# Shaping a minibinder against a biotin carboxyl carrier protein

The target was the biotin carboxyl carrier protein of acetyl-CoA carboxylase from Spongiactinospora, or possibly one domain of it. The binding site lay mainly on a helix and a neighbouring strand near its N-terminus, with a few residues from farther along the chain.

Target sequence: MADHGDLIESVYRHAVGFANEVGGPIRRLKVTVGEVSLEAEWPAPGDPGPPVPHLADLNGHHAPAPRPEPPTAAVAVVQSPMVGTFYRSPEPGAPPFVKEGDMVTPGQQVGIVEAMKMMNPVQAATAGRVTKALAEDAGAVEYGQALFALEEG

Starting sequence of the 89-residue minibinder: SSSSIEIRFIFEFRMRLPGDFSDEDIEEFFRIEDIYVGKLRRFERELKESHPDYFGNAPSSLEVKNIRLYPDDDGYLYFEFELIIRIRR

Modelled complex:
């Protein structure tokens, strides 16, 4: 009793946390342990809501995409989570999310990669000062491409 | 004696397109699928580490199933797939 009940609830809670972190594209979740199942369902992707990451933040599957190797110097970078078009501002004419010289914190949005008309936020993984914008605004970027250089401080 | 766990995520993407979809749109959807598989591999590893009494080094698999890509009636492109993690104890 306790093993399966505690386990399925814990697995379910972790899976819901993952789905909430990933956001909009996950519509349904089903966790099954033995004969017991728990399910969750989210609203349709077209519902207007706060911006959430869709396809950002991960490595590929069909073959593990090689991660770009870091520069020879120990420099932190913010990498593109996917192939797409990189934008430094939330909309045309708006100020950039970050400028060279700005301090950023982990999880801070620093840009957008647009793919298939979906806006995917780009977040800094570590704290630091933006030293250089490495990708051009409105420019094409590839998975794992360095977008900003950070100086950890 | 066997206490298998199945975690099934159903993904659904809808994008408004200004016209018919193309081969480039299809290729992009498969790259998107690939990214989410990577996310689930990390999730699986973290889940096992959080419950070592239950999982230990239990074998696991990750499968992609039920891939569908089609336009709907409202001019949206609809992309669905399922990612299924199975862990055997």
């Amino acid at each position: 009793m306790a093993d399966h009940g505690d386990l399925i609830e814990s697995v379910y809670r972790h899976a819901v946390g993952f789905a909430n972190e990933v956001g909009g594209p996950i519509r349904r979740l089903k966790v099954t342990v033995g004969e017991v199942s728990l399910e969750a369902e989210w609203p349709a992707p077209g519902d207007p809501g706060p911006p959430v990451p869709h396809l950002a933040d991960l490595n590929g599957h069909h073959a593990p995409a090689p991660r770009p190797e870091p520069p020879t110097a120990a420099v932190a970078v913010v990498q593109s989570p996917m192939v797409g078009t990189f934008y430094r501002s939330p909309e045309p004419g708006a100020p950039p999310f970050v400028k060279e010289g700005d301090m950023v914190t982990p999880g801070q949005q620093v840009g957008i990669v647009e793919a298939m008309k979906m806006m995917n936020p780009v977040q800094a993984a570590t704290a630091g000062r933006v030293t250089k914008a490495l990708a051009e605004d409105a420019g094409a970027v590839e998975y794992g491409q360095a977008l900003f250089a950070l100086e950890e401080g | 004696s066997s206490s298998s766990i199945e975690i099934r995520f159903i993904f659904e993407f809808r994008m408004r397109l200004p016209g018919d979809f193309s081969d480039e749109d299809i290729e992009e959807f498969f790259r998107i699928e690939d990214i989410y598989v990577g996310k689930l591999r990390r999730f699986e590893r973290e889940l096992k580490e959080s419950h070592p009494d239950y999982f230990g080094n239990a074998p696991s698999s990750l499968e992609v199933k039920n891939i569908r890509l089609y336009p709907d009636d409202d001019g949206y492109l609809y992309f669905e797939f399922e990612l299924i993690i199975r862990i055997r104890r």

All structures and outcomes here came from computational prediction and may not match real binding.

In the starting model, the binder's first strand paired with the target's strand through backbone hydrogen bonds, while its helix and the following loop rested against the target's helix. Each mutant was compared with the parent sequence, meaning the best design up to that point. Replacements always refer to the binder.

## The paired strand and the adjoining helix

The binder bearing R8P, L17I and V37A was predicted to stick to the target far worse than the parent sequence. R8 had hydrogen-bonded through its backbone to the target's K30, whereas L17, in a loop, and V37, in the helix, had no steady target contact. The mutant could not be placed with confidence. Proline lacks a backbone NH and fits poorly in paired strands, making R8P the likely cause, although it was not tested alone.

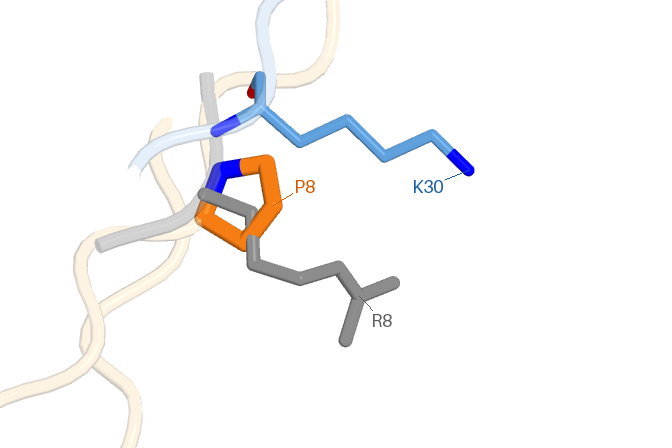
R8P near the target's K30, overlaid on the earlier pose, with the old side chain gray, the new one orange and target residues blue. Each close-up shows one of several predicted models, with close polar atoms joined by dashes; some don't hold up in repeat predictions, and the text doesn't count them.

With G38A, the binder was expected to bind about as readily as before. Neither glycine nor alanine at this helix position touched the target consistently. The pose moved and the binder's M15 lost contact with the target's M118, at no evident cost. The parent sequence was retained.

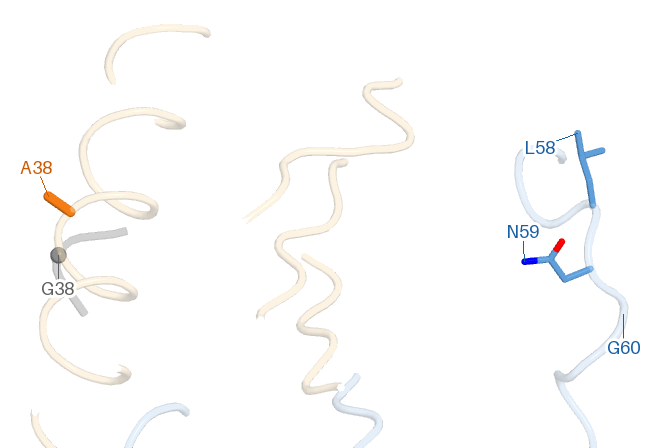
G38A with the target's L58, N59 and G60.

The L40Y mutant was predicted to bind more tightly and became the parent sequence. In the binder's helix, L40 had packed against the target's F18, which the tyrosine only grazed. The pose shifted, and here too the binder's M15 left the target's M118. These contacts did not explain the gain; the larger ring may have changed how the helix sat.

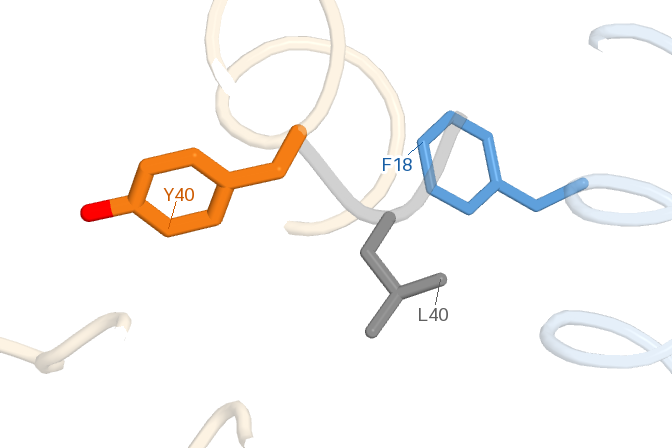
L40Y beside the target's F18, with the old binder overlaid on the new pose.

Mutant E46L behaved in the model as a severely compromised binder and was discarded. E46, in the helix, had only brushed the target's H14, and leucine made no lasting contact in the shifted pose. Glutamate may have suited a partly exposed position near histidine, but so faint a contact could not readily account for so large a loss.

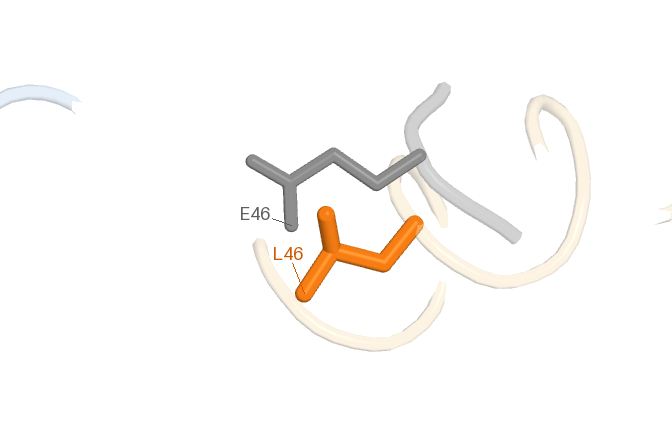
E46L, with the old binder overlaid on the new pose and no target residue close enough to draw.

## The binder's N-terminus and the hydrophobic seam

For S1T, predicted binding was essentially steady, and the replacement was not kept. The pose shifted, but neither residue engaged the target from the tip of the chain, so threonine's extra methyl group presumably had little to act on.

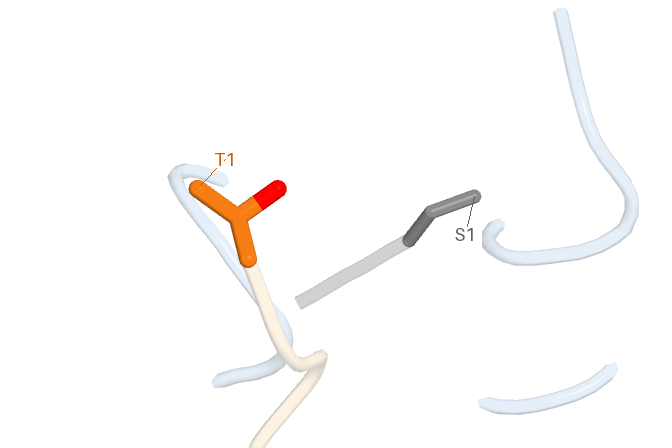
S1T, with the old binder overlaid on the new pose and no target residue within drawing range.

The binder carrying I5V, F9H and Y40F was predicted to hold the target far more weakly than the parent sequence. On the binder's strand, I5 had packed against the target's L7, V11 and V33, and F9 had nestled among A15, F18, A19, I26 and L29. The binder's Y40 had just reached the target's F18. No reliable pose emerged for the mutant. A polar histidine in the hydrophobic pocket was a plausible culprit, but the shorter valine or the missing tyrosine hydroxyl could also have contributed.

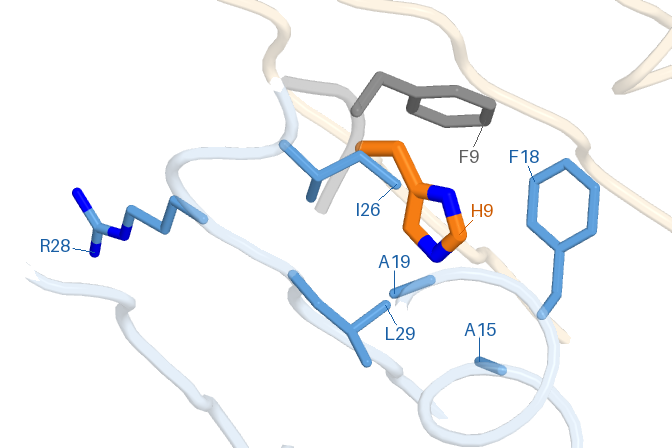
F9H among the target's A15, F18, A19, I26, R28 and L29.

Given L47F, the binder was expected to bind much as before, so leucine stayed. Both side chains packed from the binder's helix onto the target's V11 and H14. The pose adjusted, and the binder's Y36 picked up the target's G24. This patch apparently accepted a larger hydrophobic group without rewarding it.

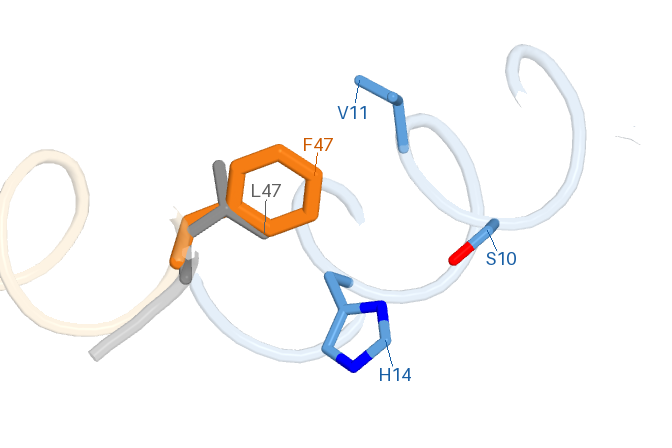
L47F by the target's S10, V11 and H14, with the old binder overlaid on the new pose.

The mutant combining F11H, D20K and I26L was predicted to bind less tightly and was dropped. The strand residue F11 had covered the target's P25 and I26, but in the shifted pose histidine kept only I26. The binder's own I26, in its helix, had touched the target's M116, a contact that leucine lost. Loop position 20 stayed clear of the target with either charge. Reduced hydrophobic packing could explain the decline, though the replacements could not be separated.

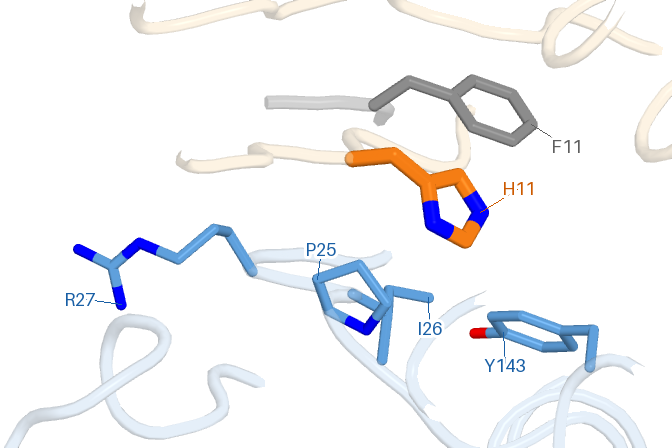
F11H with the target's P25, I26, R27 and Y143, the old binder overlaid on the new pose.

## Around the target's F18

The mutant with F43E, L47Y and L69F behaved computationally as a much poorer binder. The helix residue F43 had packed against the target's H14, A15 and F18; glutamate kept only F18 and lay near the like charge of the target's E21. Tyrosine at 47 touched the target's H14 and F18 but gave up V11. On the binder's third strand, F69 lost the backbone hydrogen bond to the target's P81 and the packing on M82 that L69 had made.

As the pose shifted, the binder's Y36 and Y40 reached the target's G24 and V22, respectively, while its I5 and H51 let go of L7 and S10. Charge repulsion and lost packing probably both mattered, and the parent sequence stood.

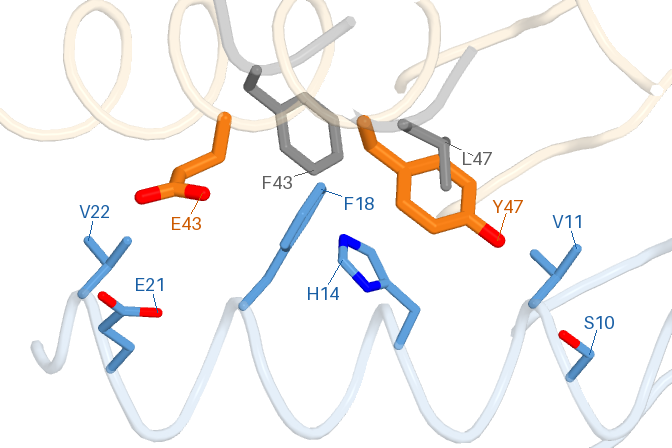
F43E and L47Y with the target's S10, V11, H14, F18, E21 and V22, the old binder overlaid on the new pose.

For F43M, predicted binding was far lower, and phenylalanine was retained. The ring's contacts with the target's H14, A15 and F18 gave way to a complex with no trustworthy pose. Methionine is hydrophobic too, so this single replacement suggested that the site needed the broad, rigid face of a ring.

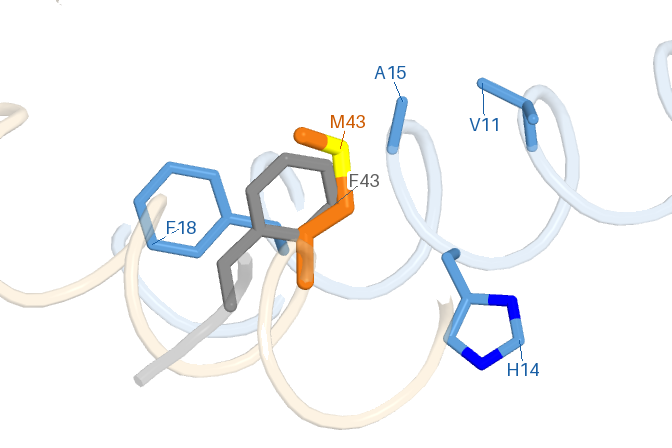
F43M overlaid on the earlier pose, near the target's V11, H14, A15 and F18.

The binder bearing Y36M was modelled as sticking far worse than the parent sequence and was set aside. Tyrosine and methionine both packed from the helix onto the target's F18 and V22, although the pose moved. The contacts therefore left the loss unexplained; a flexible side chain may have braced the helix less well than the ring.

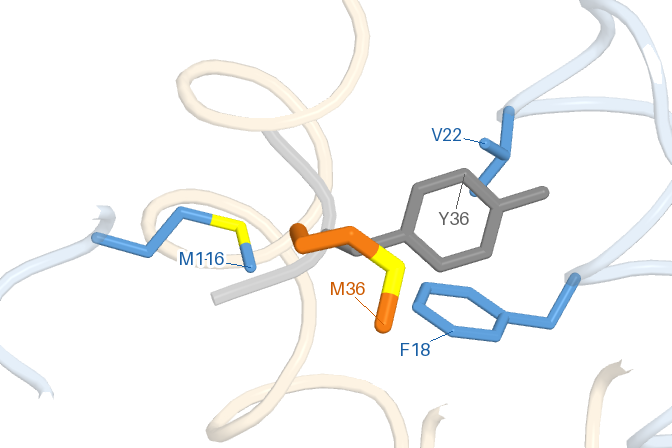
Y36M with the target's F18, V22 and M116, the old binder overlaid on the new pose.

## The flanks of the site and the loop after the helix

With L69S, the binder was expected to bind about as before, and the parent sequence was unchanged. In the shifted pose, serine lost leucine's contacts with the target's P81 and M82 and merely skimmed Y143. Those contacts thus seemed dispensable, making their loss an unlikely explanation for the earlier mutant containing L69F.

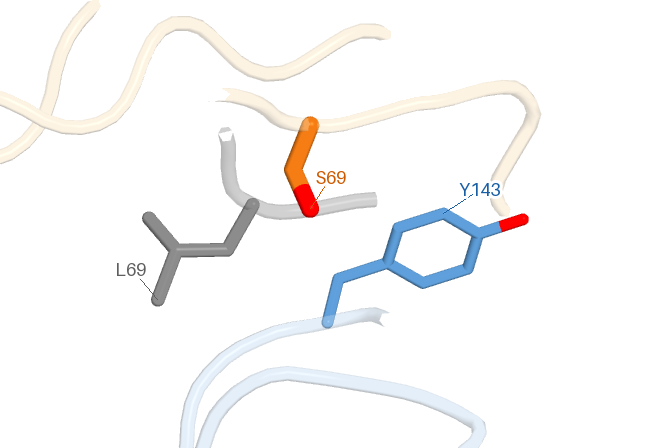
L69S near the target's Y143, with the old binder overlaid on the new pose.

The Y40I mutant was predicted to bind less tightly, so tyrosine remained. The pose shifted, and isoleucine packed on the target's F18, which tyrosine had hardly touched. Both leucine and isoleucine had now made this contact yet fared worse than tyrosine, suggesting that the position mattered for something beyond touching F18, perhaps support of the binder's helix.

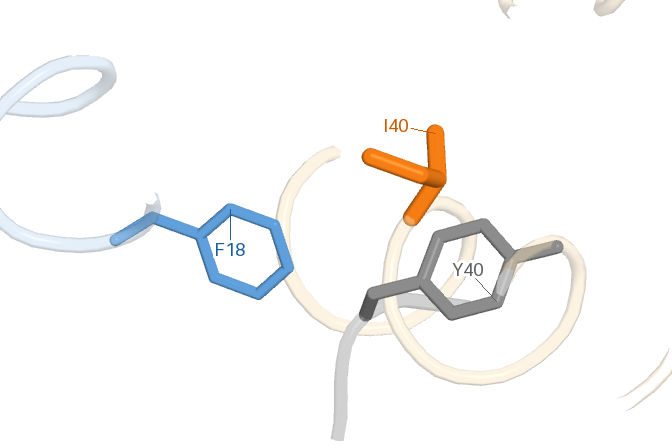
Y40I next to the target's F18.

Mutant H51F behaved in the prediction as an improved binder and became the parent sequence. In the loop after the helix, H51 had packed on the target's L7 and S10 and hydrogen-bonded to S10. Phenylalanine gave up that bond and lay against S10, V11 and H14. In the new pose, the binder's F55 gained the target's L7 and its Y36 gained G24, while its L47 lost H14. Covering this largely nonpolar helix face was apparently worth more than an exposed hydrogen bond.

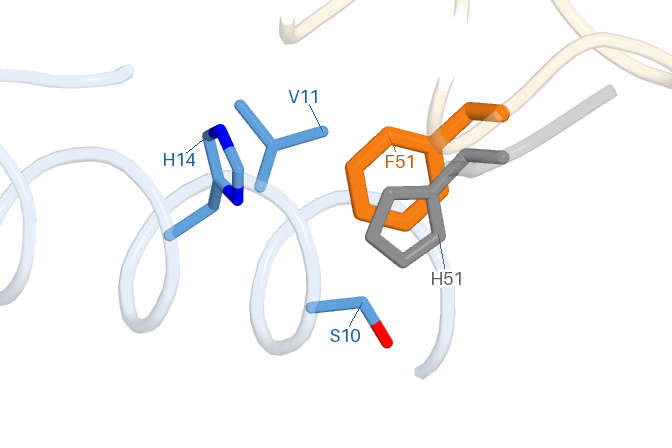
H51F against the target's S10, V11 and H14, with the old binder overlaid on the new pose.

## Along the binder's first strand

For I5Y, I10T and F13E together, predicted binding was higher, and all were carried forward. I5 had packed on the target's V11, V31 and V33; tyrosine traded V31 for L7 and I8 and hydrogen-bonded to H4. T10 preserved isoleucine's backbone bonds to the target's R27 and R28 and its packing on R28, and E13 touched the target's P25 as phenylalanine had.

Elsewhere, the binder's E46 gained a hydrogen bond to the target's H14 and packing on F18, while its E12 lost a salt bridge to R27 and its F51 left H14. The tyrosine's longer reach may have helped, as may polar residues near the target's arginines, but no replacement was isolated.

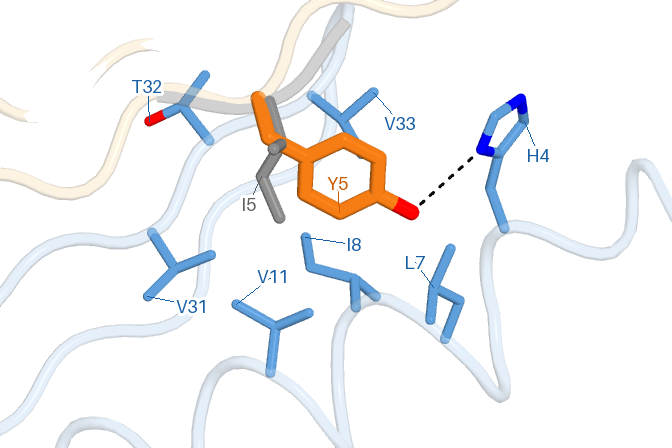
I5Y with the target's H4, L7, I8, V11, V31, T32 and V33.

## What this target wants from a binder

The best design overall carried I5Y, I10T, F13E, L40Y and H51F. It was predicted to bind far better than the starting design, with a confidently modelled interface.

Final sequence: SSSSYEIRFTFEERMRLPGDFSDEDIEEFFRIEDIYVGKYRRFERELKESFPDYFGNAPSSLEVKNIRLYPDDDGYLYFEFELIIRIRR

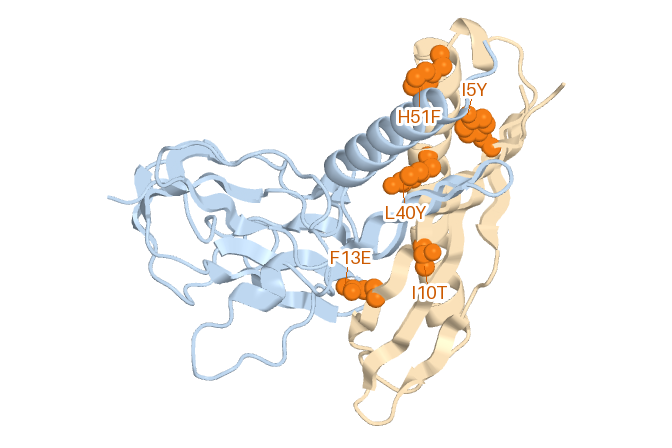
The final complex, with the target pale blue, the binder pale orange and side chains differing from the start as orange spheres.

The predictions favored a binder strand whose positions 6, 8, 10 and 12 paired with the target's backbone between P25 and T32. The intervening Y5, I7, F9 and F11 covered the hydrophobic seam between the target's helix and strand, while positions 10 and 13 accepted polar side chains.

Against the target's helix, the predictions favored aromatic residues at binder positions 36, 40, 43 and 51, each supported by a single replacement. Position 47 accepted leucine or phenylalanine, and glutamate was strongly preferred to leucine at 46. Positions 1, 38 and 69 tolerated the single replacements tried.

The predictions argued against methionine at 36 or 43 and aliphatic residues at 40. Less certainly, because they came in combinations, they also disfavored proline in the pairing strand, histidine at 9 or 11, and a negative charge at 43 near the target's E21.